Target, a pentapeptide repeat-containing protein: MTAEELLQRYAAGERDFSGVNLRGAKLQDAELRGINLNGADLSGADLSGADLSGYGYAQRIEPAYSDLSDANLRNANLSWANLEFVDFNRSDLSGADLSFANCEGTYFNDSILIGADFTNVKGGYSLDGADTGFDMES

Starting minibinder: QSKAVIRERRQVLETIYREIAPGLTPEETEHFNGLSFEVQDEMEALSPQLTAEEFEARARELYEEAEAEARELAAQ

Predicted starting complex, target first:
């Protein structure tokens, strides 16, 4: 699936893109709130500045979380992205650039974060069971 | 288009940070982080009624203020 195709289908109201291949996709500054990318391949994708945020419970708009769980995000660029209420549980974010991202309410539980860049990340996020590379510095 | 201006200003702020980051104390790091967080909050709060020119001008002001304060950290 191309970035252009994704953006067209999303604009038409589609939200379920589970399992899609978006490797290397150019999605910088994309507006993708509430998207389901569960199990997708986003390795090497440019998502810098993208809005991937969920709506949270206070917004009363479904879904509360954007679903990027079980996804491949190796070496993806997520710098400056809005990742509020995004579920990255069990995802591979090895080498991903998360610098300057907003991670308020973001879940990285059981994810792989080896070599990921968390420089200047905003918000309270969860890392329960995540592999951050500090555990691998042996 | 305002997206291109925003991307350019983001790159300038990142460049400054990468130059100074190895020398920052934890407190100075928190200060720098606060600058970028404030810019993000202000940008999200901008009126959707702004023209593209007004939006770009406001975005430039917000990022330039953060850049100037970041450079003061580098001068320490």

All structures and binding outcomes here are predictions, with no affinity measurements behind them.

## Mutant R10I

Changing R to I at position 10, in the binder's first helix, is predicted to impair binding severely. R10 forms a salt bridge with target D29 and lies against target W80, whereas the mutant has no reliable docked structure. Short, uncharged isoleucine probably cannot replace arginine's reach and charge. The starting design remains the template.

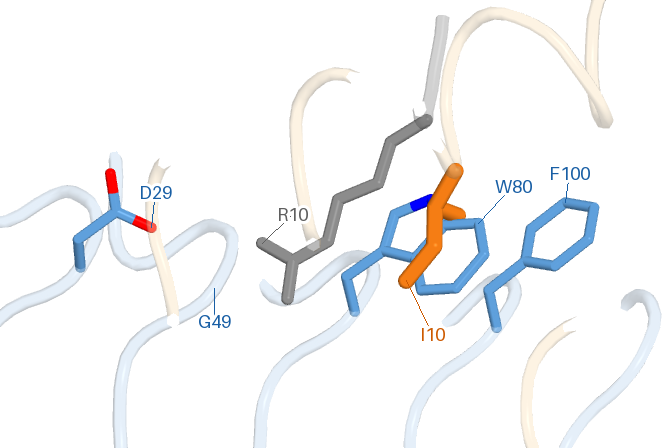
R10I overlaid on the template's pose near D29, G49, W80 and F100, with the old side chain gray, the new one orange and target residues blue. Throughout, dashed lines are the polar contacts of just the one model drawn; some don't hold up in repeat predictions, and the text doesn't count them.

## Mutant Y17T

With Y to T at position 17, also in helix 1, the design is expected to be a much weaker binder. The tyrosine rests on target F100 and T119, and with threonine no dependable complex emerges. The likely cause is loss of the broad aromatic surface, and Y17 stays.

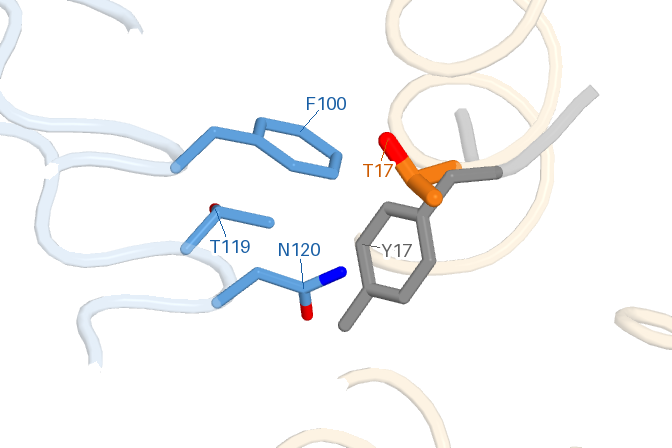
Y17T beside target F100, T119 and N120.

## Mutant L13S

Substituting L to S at position 13 in helix 1 brings a predicted gain. Both side chains only graze target W80. Elsewhere, binder Y17 picks up target N120 and binder R18 picks up target T119, while binder F32, N33 and S36 lose packing contacts. These mixed changes do not clearly explain the gain. The mutant becomes the template.

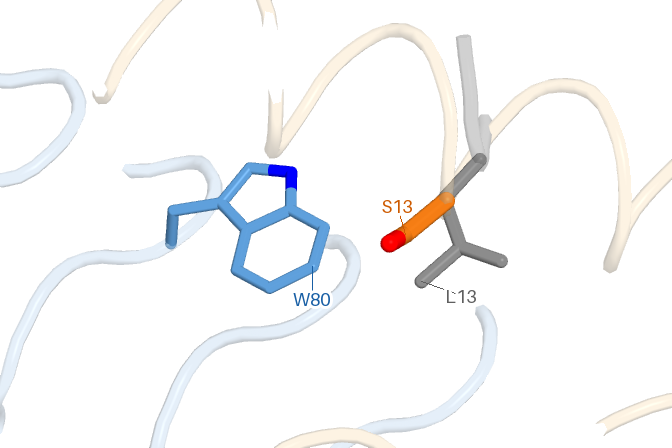
L13S beside target W80.

## Mutant E14D

The substitution E to D at position 14 ranks far lower. From helix 1, E14 hydrogen-bonds to target W80 and leans on target F100, but the mutant cannot be placed with confidence. Aspartate keeps the charge and is one methylene shorter, so reach appears to matter. E14 is retained.

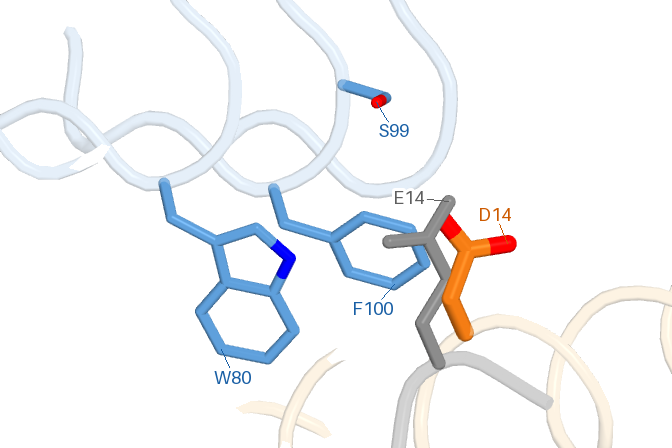
E14D near target W80, S99 and F100.

## Mutant Y17F

Going from Y to F at position 17 is predicted to improve binding. Both rings cover target F100, T119 and N120, so the contacts alone do not explain the difference. The hydroxyl seems dispensable, and removing it may spare the cost of partly burying a polar group. F17 joins S13 in the template.

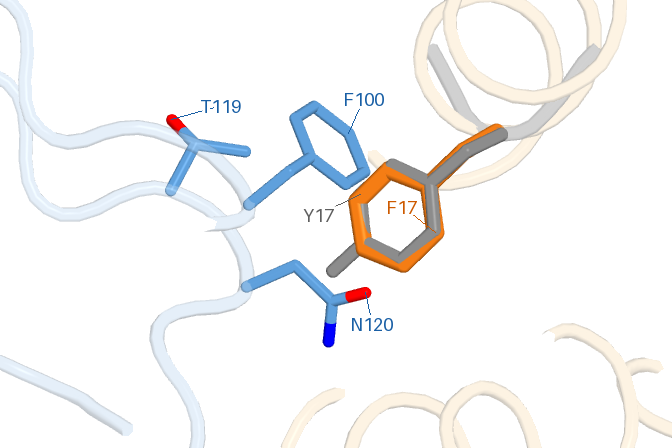
Y17F against target F100, T119 and N120.

## Mutant F17I

A large predicted loss follows F to I at position 17. The ring's packing against target F100, T119 and N120 gives way to an uncertain binding mode. Isoleucine is also hydrophobic, which suggests that this patch needs the size and flat shape of a ring. The template keeps F17.

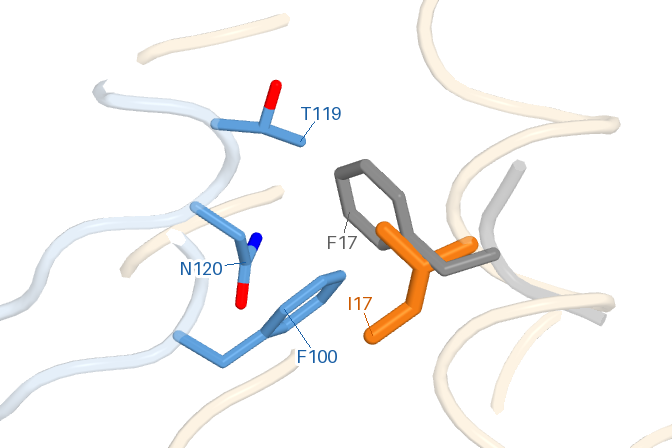
F17I beside target F100, T119 and N120.

## Mutant R10G, F37W

Combining R to G at position 10 with F to W at position 37, in helix 2, ranks far lower. G10 scarcely reaches target W80, against which R10 packs. W37 preserves packing on target N120, V121 and K122 and adds hydrogen bonds to N120, including its backbone. Binder R7 also gains hydrogen bonds to target S48. Lost packing and glycine's poor helix propensity may outweigh these additions, but the substitutions cannot be judged separately. Neither is kept.

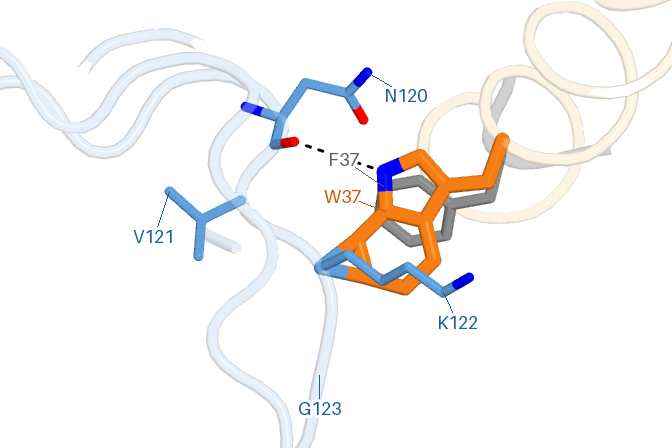
F37W near target N120, V121, K122 and G123.

## Mutant F17D, N33T

Pairing F to D at position 17 with N to T at position 33 is predicted to impair binding greatly. In the template, F17 covers its three target partners and N33, in helix 2, hydrogen-bonds to the backbone of target S138. The mutant has no credible pose. Replacing the ring with a charge is a plausible cause, though T33 may contribute. Both are discarded.

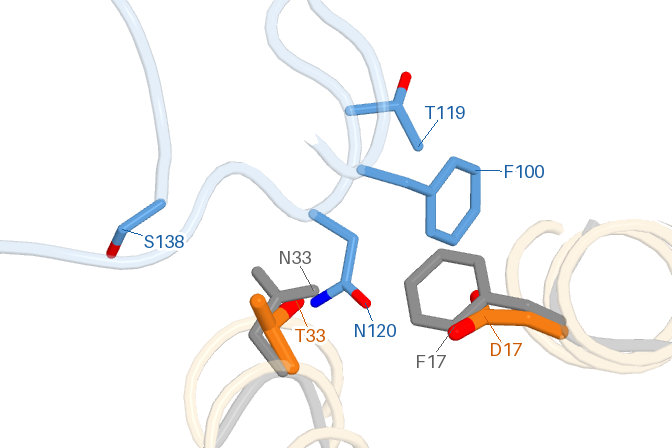
F17D and N33T overlaid on the template's pose near target F100, T119, N120 and S138.

## Mutant E14D with F17

On the template that now carries F17, E to D at position 14 again gives a large predicted loss. E14 still hydrogen-bonds to target W80 and touches target F100, and shortening it again leaves the docking unresolved. The neighboring phenylalanine does not appear to compensate, so E14 stays.

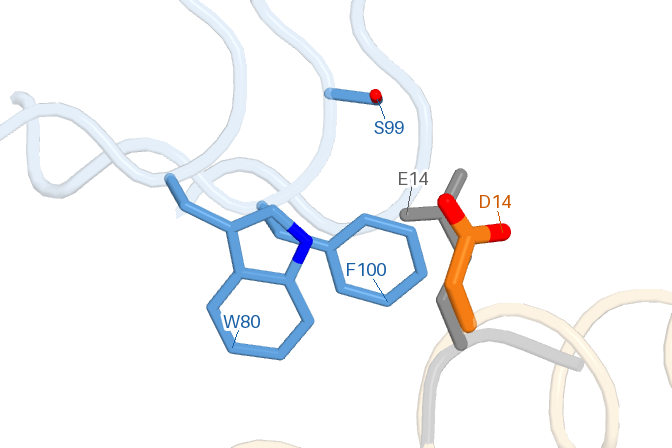
E14D beside target W80, S99 and F100.

## Mutant S13L, R18K

With S to L at position 13 and R to K at position 18, both in helix 1, the design is expected to be a stronger binder. The restored leucine packs against target W80, which serine only brushes. R18 has a hydrogen bond to target S99, a salt bridge with D117 and packing on T119, while K18 just skims target F100. Binder S36 and the backbone of binder N33 gain hydrogen bonds to target N120.

Neither substitution can take sole credit, and the earlier gain with serine suggests that position 13 depends on context. Both enter the template.

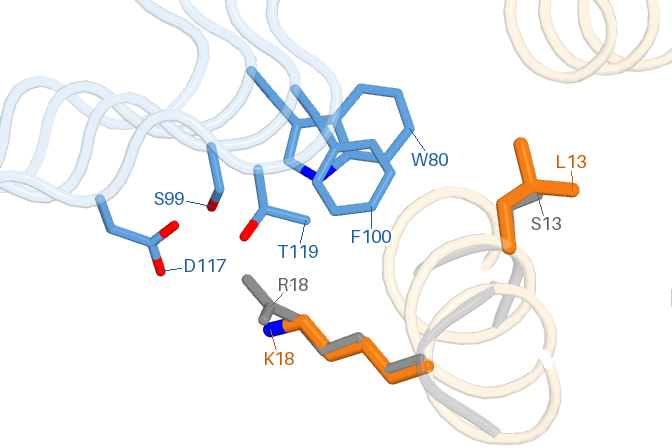
S13L and R18K near target W80, S99, F100, D117 and T119.

## Mutant K3Y, R10L

Together, K to Y at position 3 and R to L at position 10 rank far lower. In the template both helix 1 residues meet target D29, K3 by packing and R10 by a salt bridge, and R10 also lies on target W80. No trustworthy complex is found for the mutant. Removing two positive charges beside an aspartate may be responsible, though their shares are unknown. The template is unchanged.

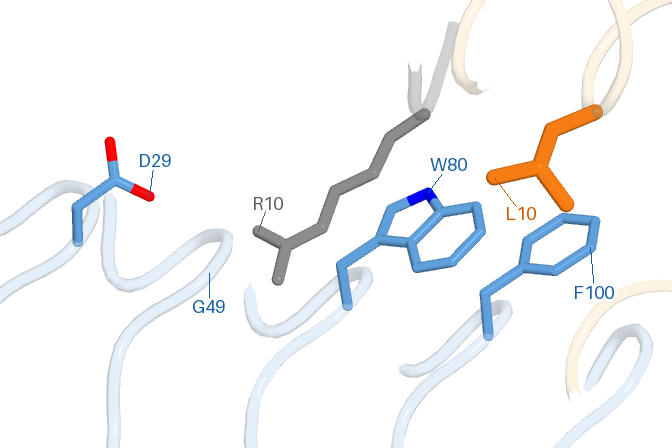
R10L overlaid on the template's pose near target D29, G49, W80 and F100.

## Mutant D41L

Replacing D41 in helix 2, D to L at position 41, is predicted to impair binding sharply. The aspartate only lightly touches target K122, and leucine makes no lasting contact. Binder N33 and S36 also lose their hydrogen bonds to target N120. An acid near the lysine may help position this helix even without close contact. D41 is retained.

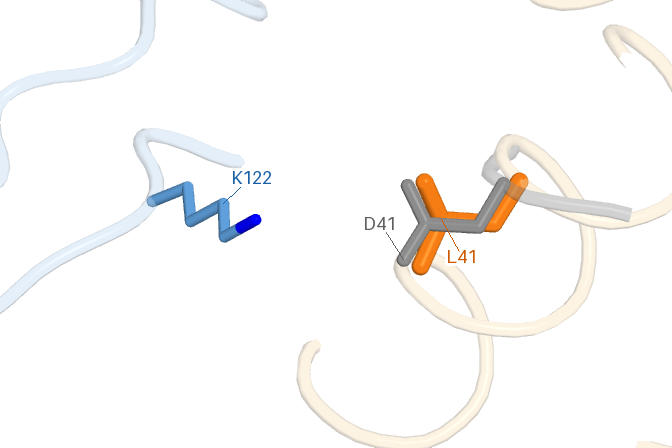
D41L beside target K122.

## Mutant K3Y

On its own, K to Y at position 3 produces a large predicted loss. Tyrosine packs against target D29 as lysine does, but the binder shifts and its N33 backbone loses the hydrogen bond to target N120. A flexible, positive side chain probably suits this acidic spot better than a bulky ring. K3 stays.

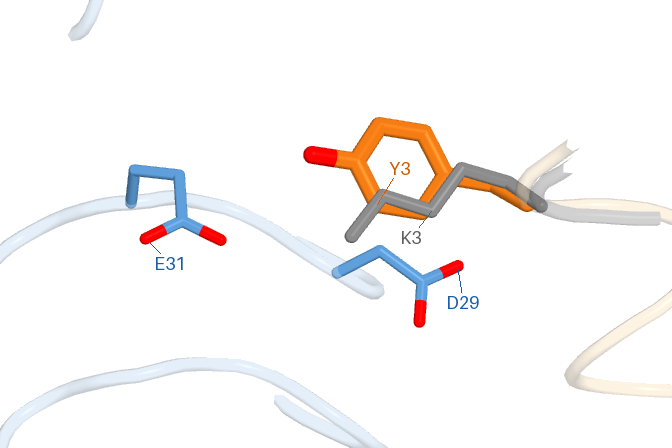
K3Y near target D29 and E31.

## Mutant E14V, F17L

The mutant with E to V at position 14 and F to L at position 17 is expected to be a far weaker binder. Valine cannot supply E14's hydrogen bond to target W80, and leucine lacks the ring that spans target F100, T119 and N120. The binder finds no convincing placement. Either change could be responsible, and neither is carried forward.

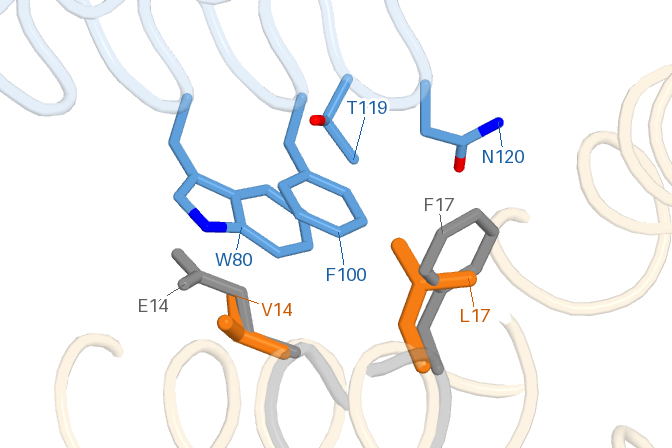
E14V and F17L overlaid on the template's pose near target W80, F100, T119 and N120.

## Mutant F37H

Changing F to H at position 37 ranks higher. Phenylalanine packs on target N120, V121 and K122. Histidine keeps the K122 contact and hydrogen-bonds to N120 and its backbone, while the bonds to N120 from binder N33 and S36 disappear. Binder K3 gains a hydrogen bond to the target D29 backbone, and binder Q40 reaches target F100.

A compact polar ring seems to suit this loop. W37 makes similar bonds in a much lower-ranked mutant, but it is bulkier and comes with G10. H37 enters the template.

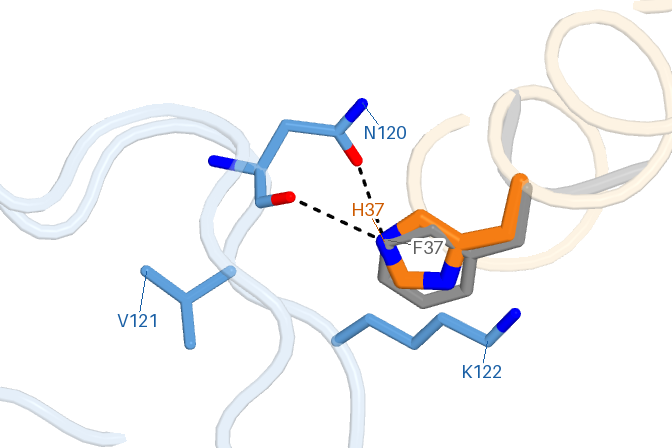
F37H against target N120, V121 and K122.

## Mutant R7E

A large predicted loss comes with R to E at position 7 in helix 1. R7 rests on target Q28 and forms a salt bridge with target D29. Glutamate holds no persistent contact, and binder K3 loses its backbone hydrogen bond partner at D29. Repulsion between the two acids is the likely reason. The template keeps R7.

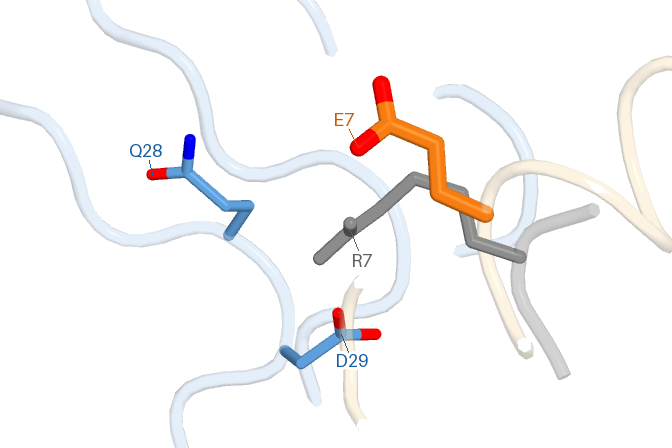
R7E near target Q28 and D29.

## Mutant F17T

The substitution F to T at position 17 is predicted to impair binding markedly. Threonine touches target F100 but not T119 or N120. Binder L13 gains packing on F100, and binder K18 pairs with target D97, but binder E14 also comes close to that acid. Binder K3 lets go of target D29, and binder H37 loses its bond to the target N120 backbone. The ring appears to hold the wider interface in register, and F17 is retained.

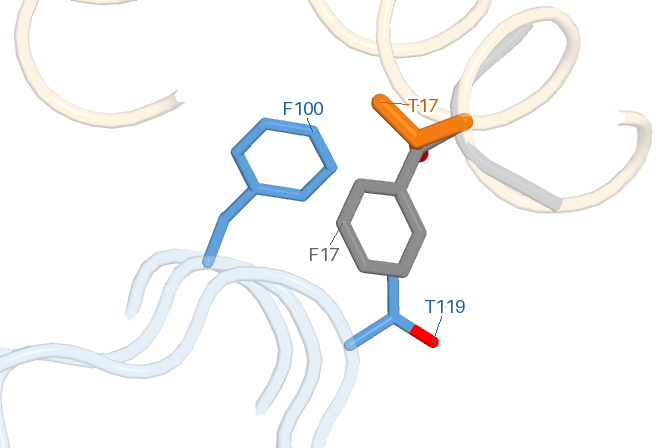
F17T near target F100 and T119, with the template overlaid on the mutant's pose.

## What the target asks of a binder

The best design is the F37H mutant, which also differs from the start by Y to F at position 17 and R to K at position 18. It ranks far higher than the starting design, and its interface is predicted with confidence.

Final sequence: QSKAVIRERRQVLETIFKEIAPGLTPEETEHFNGLSHEVQDEMEALSPQLTAEEFEARARELYEEAEAEARELAAQ

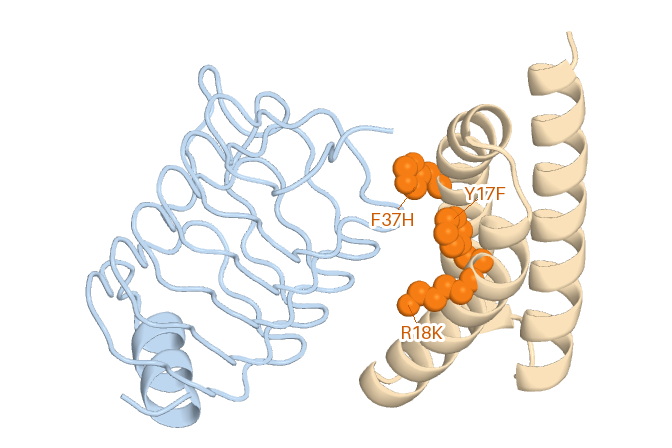
The final complex, with the target pale blue, the binder pale orange and side chains that differ from the start as orange spheres.

On helix 1, the predictions favor long, positive side chains at positions 3, 7 and 10, around target D29 and W80. Position 14 needs glutamate's reach to hydrogen-bond with target W80. Position 17 needs an aromatic ring over target F100, T119 and N120, preferably phenylalanine. Evidence for L13 and K18 is less direct, since they arrive together.

On helix 2, the predictions favor histidine at position 37 to bond with target N120, and aspartate at position 41, which forms a salt bridge with target K122 in the final model. Binder Q40 packs on target W80 and F100 but is never varied.

The changes predicted to be most costly are removing or reversing positive charge near target D29, shortening binder E14, giving up the ring at position 17 and making position 41 hydrophobic.